Biochemist: The target is a YdbL family protein from Photobacterium leiognathi: MALTLQQAKQQGLIGEANTGYVASVQSEPTAQVKQLVDDTNQKRKLGYQQISQQNNMSIEEVTALGRAKAKQKTLPGYYFQTKTGEWIKK

The starting minibinder is: NRRERRRLARLLRNLPTASDATIREIQEIVRRMTDDEFDQFMEDMRRDPFSPEQLLLELAREEGGGGGRRRRRRNRRRFLAYLEISLLSVLEDQ

Predicted structure:
């Protein structure tokens, strides 16, 4: 019954933002979508922070690499955000 | 050496489906390279039509300022960090 991140991406509700994090594609997401976004991003931030410390890199640098990787892994038909903030299906 | 560089190129062609062990093997090889060997490896990858182009594009786009030795060491750190990001399970939820 609970919505998964993969299901939300498949439905076009969540995509890979130009920040290295996920975000709602919709301007007014449901509480369920907002919770998924927050939960996913909390885990990503911790991962980026760990890599930042381990490699003596700024969090900004690591997060930018994370953005590149997340865009690479975005499946055809799923959303990613351009540098100008536009949402595009890959 | 040339044999090791060829092995690395083959490993990278399978990067999207590479096991954690393979990713860590790649990291170890890159860590052992001299700065000159790494620069040659990156140039070889830029010219290889089967290279992991997304990685090379992001390294090129997001290069900071600075020159010479500092840029080389930063580029190797960025390459290794990109591989480490591939090991994060939170991105596998894609």

Structural biologist: All structures and binding effects here are computed, not measured.

Biochemist: True or false: mutating the binder with R74L and Y82I strengthens predicted binding.

Structural biologist: False; predicted binding gets weaker. Both sit in binder helix 5. Leucine loses R74's salt bridge to target E61. Isoleucine touches target L65, but gives up the tyrosine's packing on A68 and K69 and its hydrogen bond to Q72. Either loss could be responsible.

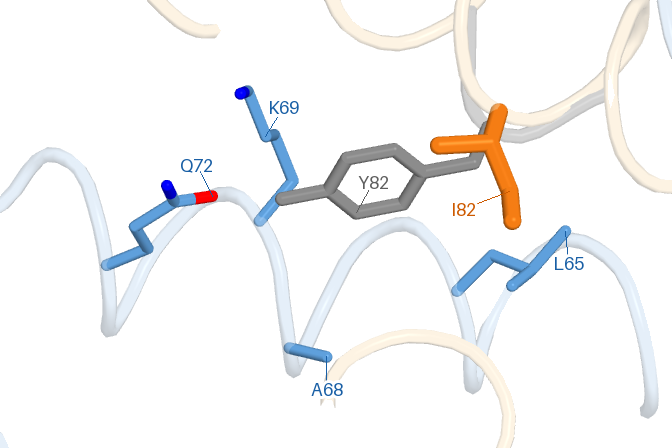
Y82I near target L65, A68, K69 and Q72, with the old side chain gray, the new one orange and target residues blue. These views use one predicted model apiece and draw its polar contacts as dashes; the text follows the consensus of the predictions, so the two can differ.

Biochemist: Does R78E impair binding?

Structural biologist: No; predicted binding is left intact. This helix 5 mutation turns a salt bridge with target E61 into a pairing of like charges, which suggests that bridge contributes little. The starting design remains the reference.

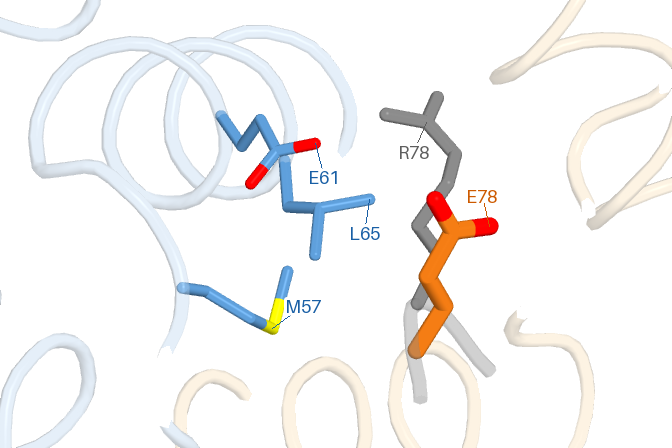
R78E with target M57, E61 and L65.

Biochemist: Do P16R and V90T undermine what the reference does well?

Structural biologist: No, they are predicted to build on it. The loop proline has no stable contact, whereas arginine packs against target K73. In helix 5, V90 rests on target K43 and R44, while threonine only grazes K73. The binder shifts, and its S89 gains a hydrogen bond to K73. Neither mutation can be credited alone, and both enter the reference.

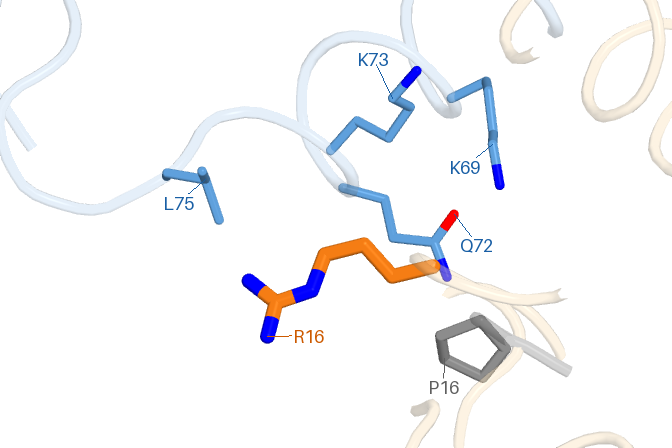
P16R with target K69, Q72, K73 and L75.

Biochemist: Predict the outcome of E92K and D93T on complex formation.

Structural biologist: It is predicted to be unaffected. These mutations at the end of helix 5 remove salt bridges to target R44 and K73, respectively. The binder repositions, bringing its I85 and L88 onto target I51, which may compensate.

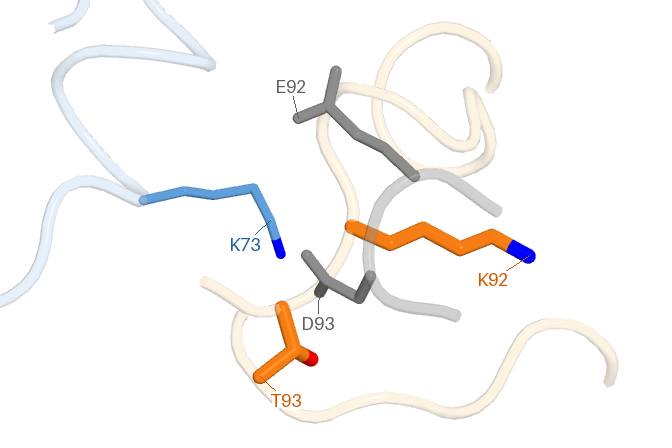
D93T and E92K with target K73, the old binder laid onto the new pose.

Biochemist: Is the D20R, R78A mutant predicted to bind more strongly?

Structural biologist: No, it appears comparable. Position 20, in helix 2, makes no lasting contact either way. A78 loses the bridge to target E61 and merely brushes M57 and L65, so that arginine again looks dispensable.

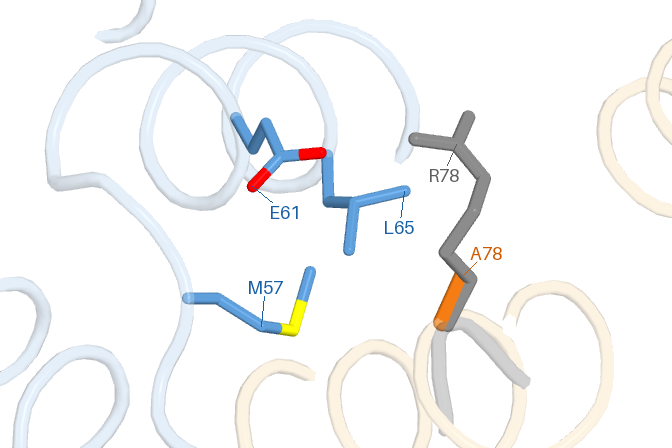
R78A with target M57, E61 and L65.

Biochemist: Is binding gained or reduced with A81E and S86A?

Structural biologist: Sharply reduced, by prediction. In the reference, helix 5 sets A81 against target M57 and hydrogen-bonds S86 to target K69. A larger, charged residue may not suit the methionine, and alanine lacks serine's hydroxyl, but the mutant has no reliable docked structure to check either idea against.

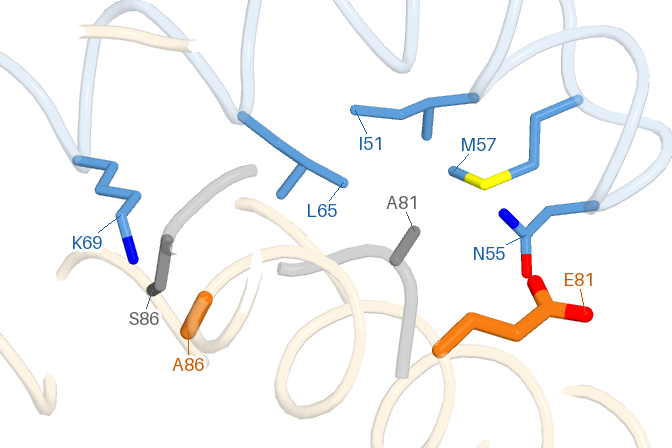
A81E and S86A with target I51, N55, M57, L65 and K69.

Biochemist: True or false: R78H with D93Y strengthens binding.

Structural biologist: False; predicted binding is essentially unchanged. Histidine replaces the bridge to target E61 with a hydrogen bond. Tyrosine trades a bridge to target K73 and a hydrogen bond to Q6 for broad packing on K9, K73, T74, L75 and Y78. The binder shifts and its S89 lets go of K73, so gains and losses may cancel.

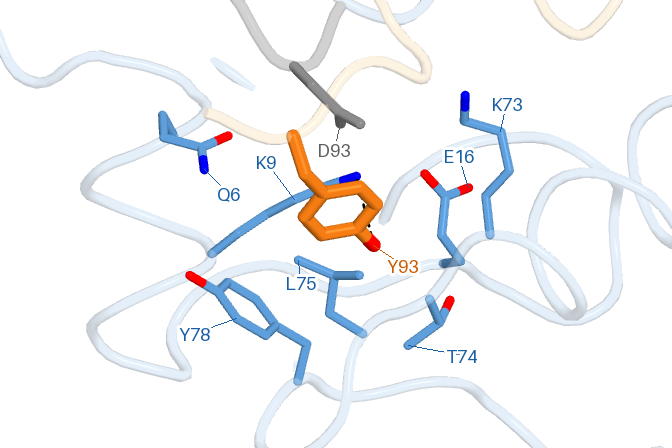
D93Y with target Q6, K9, E16, K73, T74, L75 and Y78, the old binder laid onto the new pose.

Biochemist: Do Q54E and R78A impair binding?

Structural biologist: No, they improve predicted binding. Binder Q54, in helix 4, has no persistent contact, but glutamate forms salt bridges with target R67 and K71. A78 again gives up target E61, and the binder resettles with I85 and L88 on target I51. Since R78A made no difference alongside D20R, Q54E is the likelier cause. Both join the reference.

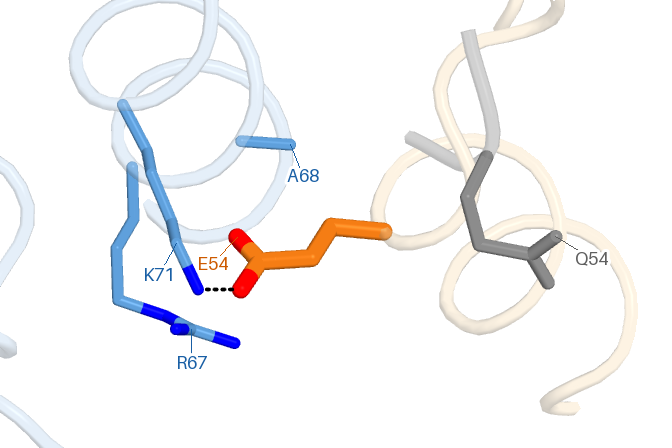
Q54E with target R67, A68 and K71, the old binder laid onto the new pose.

Biochemist: Do L55P and L91I undermine that reference?

Structural biologist: No, the mutant is predicted to keep pace. In helix 4, proline packs on target A68, which leucine only skims. In helix 5, isoleucine keeps leucine's contact with target R44 but loses A70. Binder E53 gains a bridge to target K69 as E54 loses one to R67, perhaps an even trade. Neither mutation is adopted here.

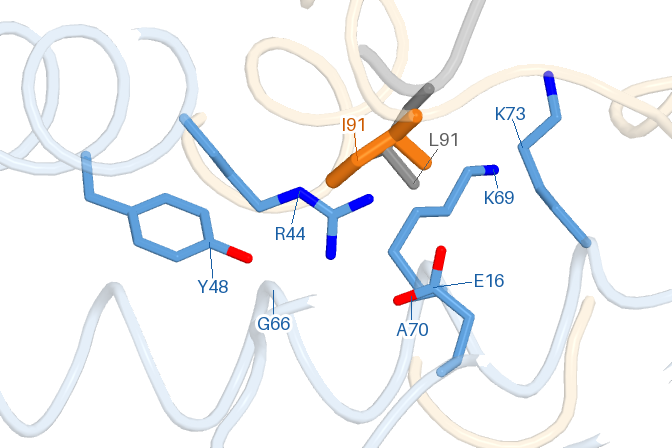
L91I with target E16, R44, Y48, G66, K69, A70 and K73.

Biochemist: What does L83G do to complex formation?

Structural biologist: It is predicted to be strongly disfavoured. Neither residue holds a contact with the target, though binder I85 slips off target Y48 and T90 off R44. Glycine is a poor helix former and removes hydrophobic bulk, so it probably destabilizes helix 5, which carries much of the interface.

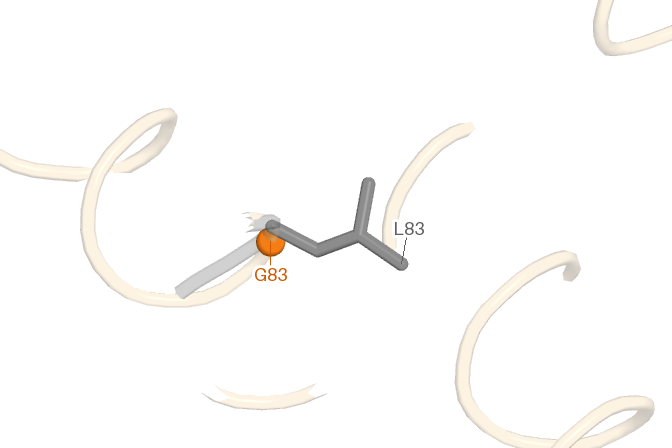
L83G, with no target residue close enough to be drawn.

Biochemist: Is L91I alone predicted to bind more strongly?

Structural biologist: No, it appears comparable. Like leucine, isoleucine lies against target R44 and A70, and it also packs on K69 and K73. Either hydrophobic shape seems acceptable.

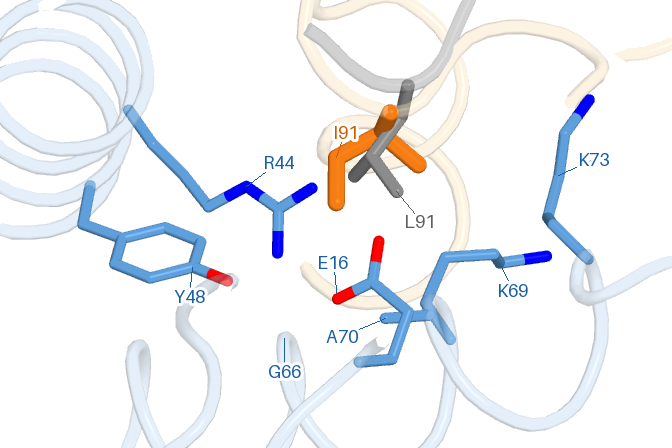
L91I with target E16, R44, Y48, G66, K69, A70 and K73.

Biochemist: Is binding gained or reduced with R16A and L88M?

Structural biologist: Neither; the prediction is unchanged. A16 still touches target Q72 and swaps packing on K73 for a backbone hydrogen bond. In helix 5, methionine covers the same target patch as leucine, G47, Y48 and I51, and adds R44. Both seem to preserve enough of the old contacts.

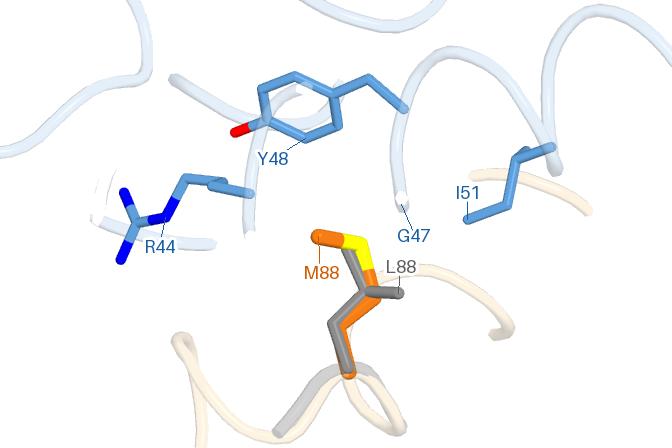
L88M with target R44, G47, Y48 and I51.

Biochemist: True or false: L55P alone strengthens binding.

Structural biologist: True, predicted binding improves. Leucine hardly reaches target L65 and A68, while proline packs on A68 and Q72. Binder E53 gains a bridge to target K69, though E54 loses its bridge to R67. Proline's rigid ring may suit the start of helix 4 and position the preceding loop. The contacts don't explain why the gain is absent alongside L91I. L55P enters the reference.

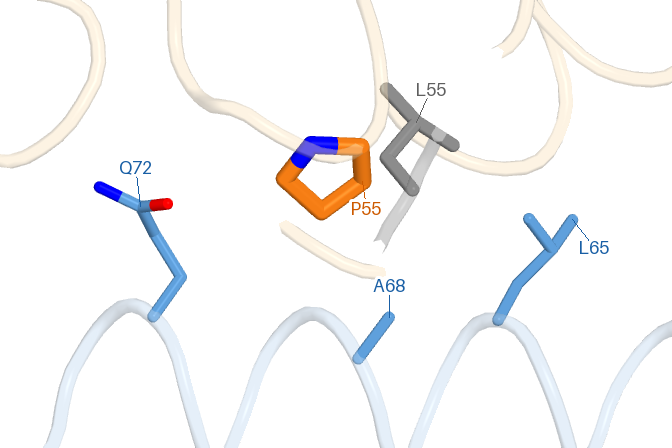
L55P with target L65, A68 and Q72.

Biochemist: Does Y82L impair binding?

Structural biologist: Yes, predicted binding is severely impaired. Tyrosine spans target L65 and K69, while leucine retains only L65, as isoleucine did. The long aromatic side chain seems to be needed to lie along the lysine's hydrocarbon stem.

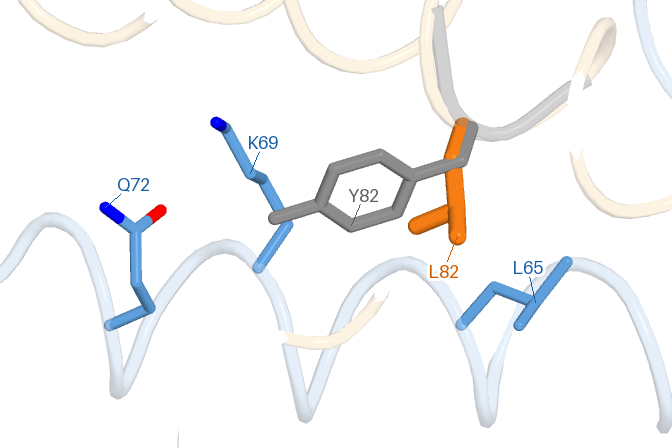
Y82L with target L65, K69 and Q72.

Biochemist: Do E53D and R77W undermine the reference?

Structural biologist: Yes, they are predicted to. In the loop, aspartate keeps the bridge to target K69 and hydrogen-bonds to Q72 instead of packing on it. In helix 5, tryptophan replaces arginine's hydrogen bond to the target N55 backbone with packing on N55 and M57. That lost bond or the shorter acid could be costly, but the contacts don't settle it.

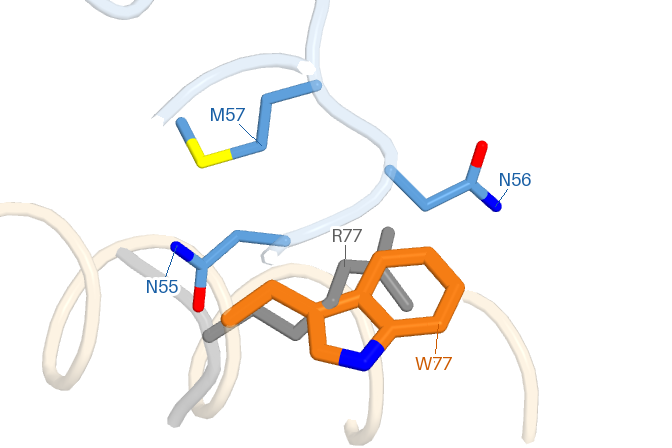
R77W with target N55, N56 and M57.

Biochemist: Predict the effect of E84Q on complex formation.

Structural biologist: It is predicted to have essentially none. This helix 5 residue packs on target I51 either way, and glutamine's added hydrogen bonds to target Q54 and N55 bring no evident benefit. The negative charge appears unnecessary.

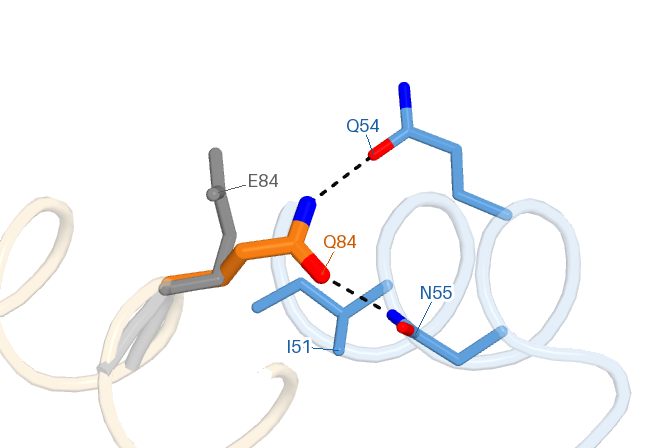
E84Q with target I51, Q54 and N55.

Biochemist: Is the L15R, E84R mutant predicted to bind more strongly?

Structural biologist: No, it appears to bind far more weakly. R15 loses the loop leucine's faint contact with target K69, while R84 still packs on I51. Binder E53 leaves target Q72, and R77 loses its bond to N55. Added positive charge may suit this lysine-rich surface poorly, or L15 may support the binder's fold; the two mutations can't be separated.

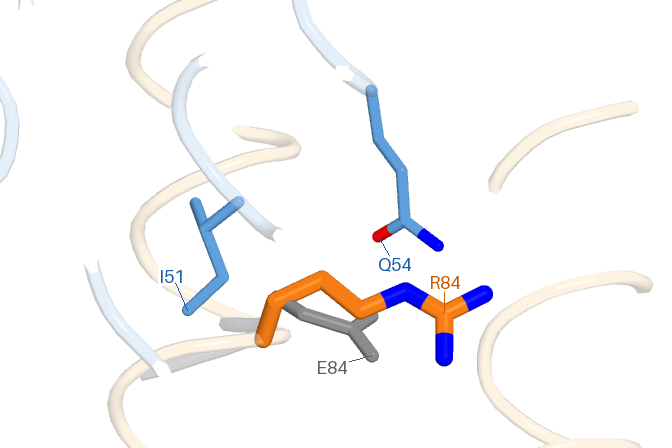
E84R with target I51 and Q54.

Biochemist: Which design is best overall?

Structural biologist: The one carrying P16R, Q54E, L55P, R78A and V90T, with a confidently modelled interface and far better predicted binding than the start: NRRERRRLARLLRNLRTASDATIREIQEIVRRMTDDEFDQFMEDMRRDPFSPEEPLLELAREEGGGGGRRRRRRNRRAFLAYLEISLLSTLEDQ

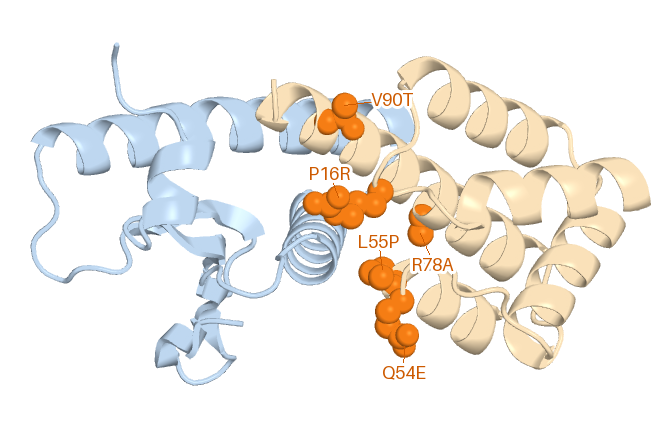
The final complex, with the target pale blue, the binder pale orange and side chains that differ from the start as orange spheres.

Biochemist: So what does this target want from a binder?

Structural biologist: The predictions favour an intact helix 5, with tyrosine at 82 against target L65 and K69, and hydrophobic side chains at 85 and 88 covering target L65, G66, G47 and Y48. Beside it, they favour acidic residues at binder 53 and 54, near the target's basic stretch from R67 to K73, and proline at 55 against A68 and Q72. Binder positions 78 and 91 to 93 tolerate the changes tried.

They argue against an aliphatic residue at binder 82 and glycine at 83. On the weaker evidence of paired mutations, they also favour keeping a small A81, the hydroxyl of S86 and arginines at 74 and 77, and avoiding arginines at 15 and 84 together.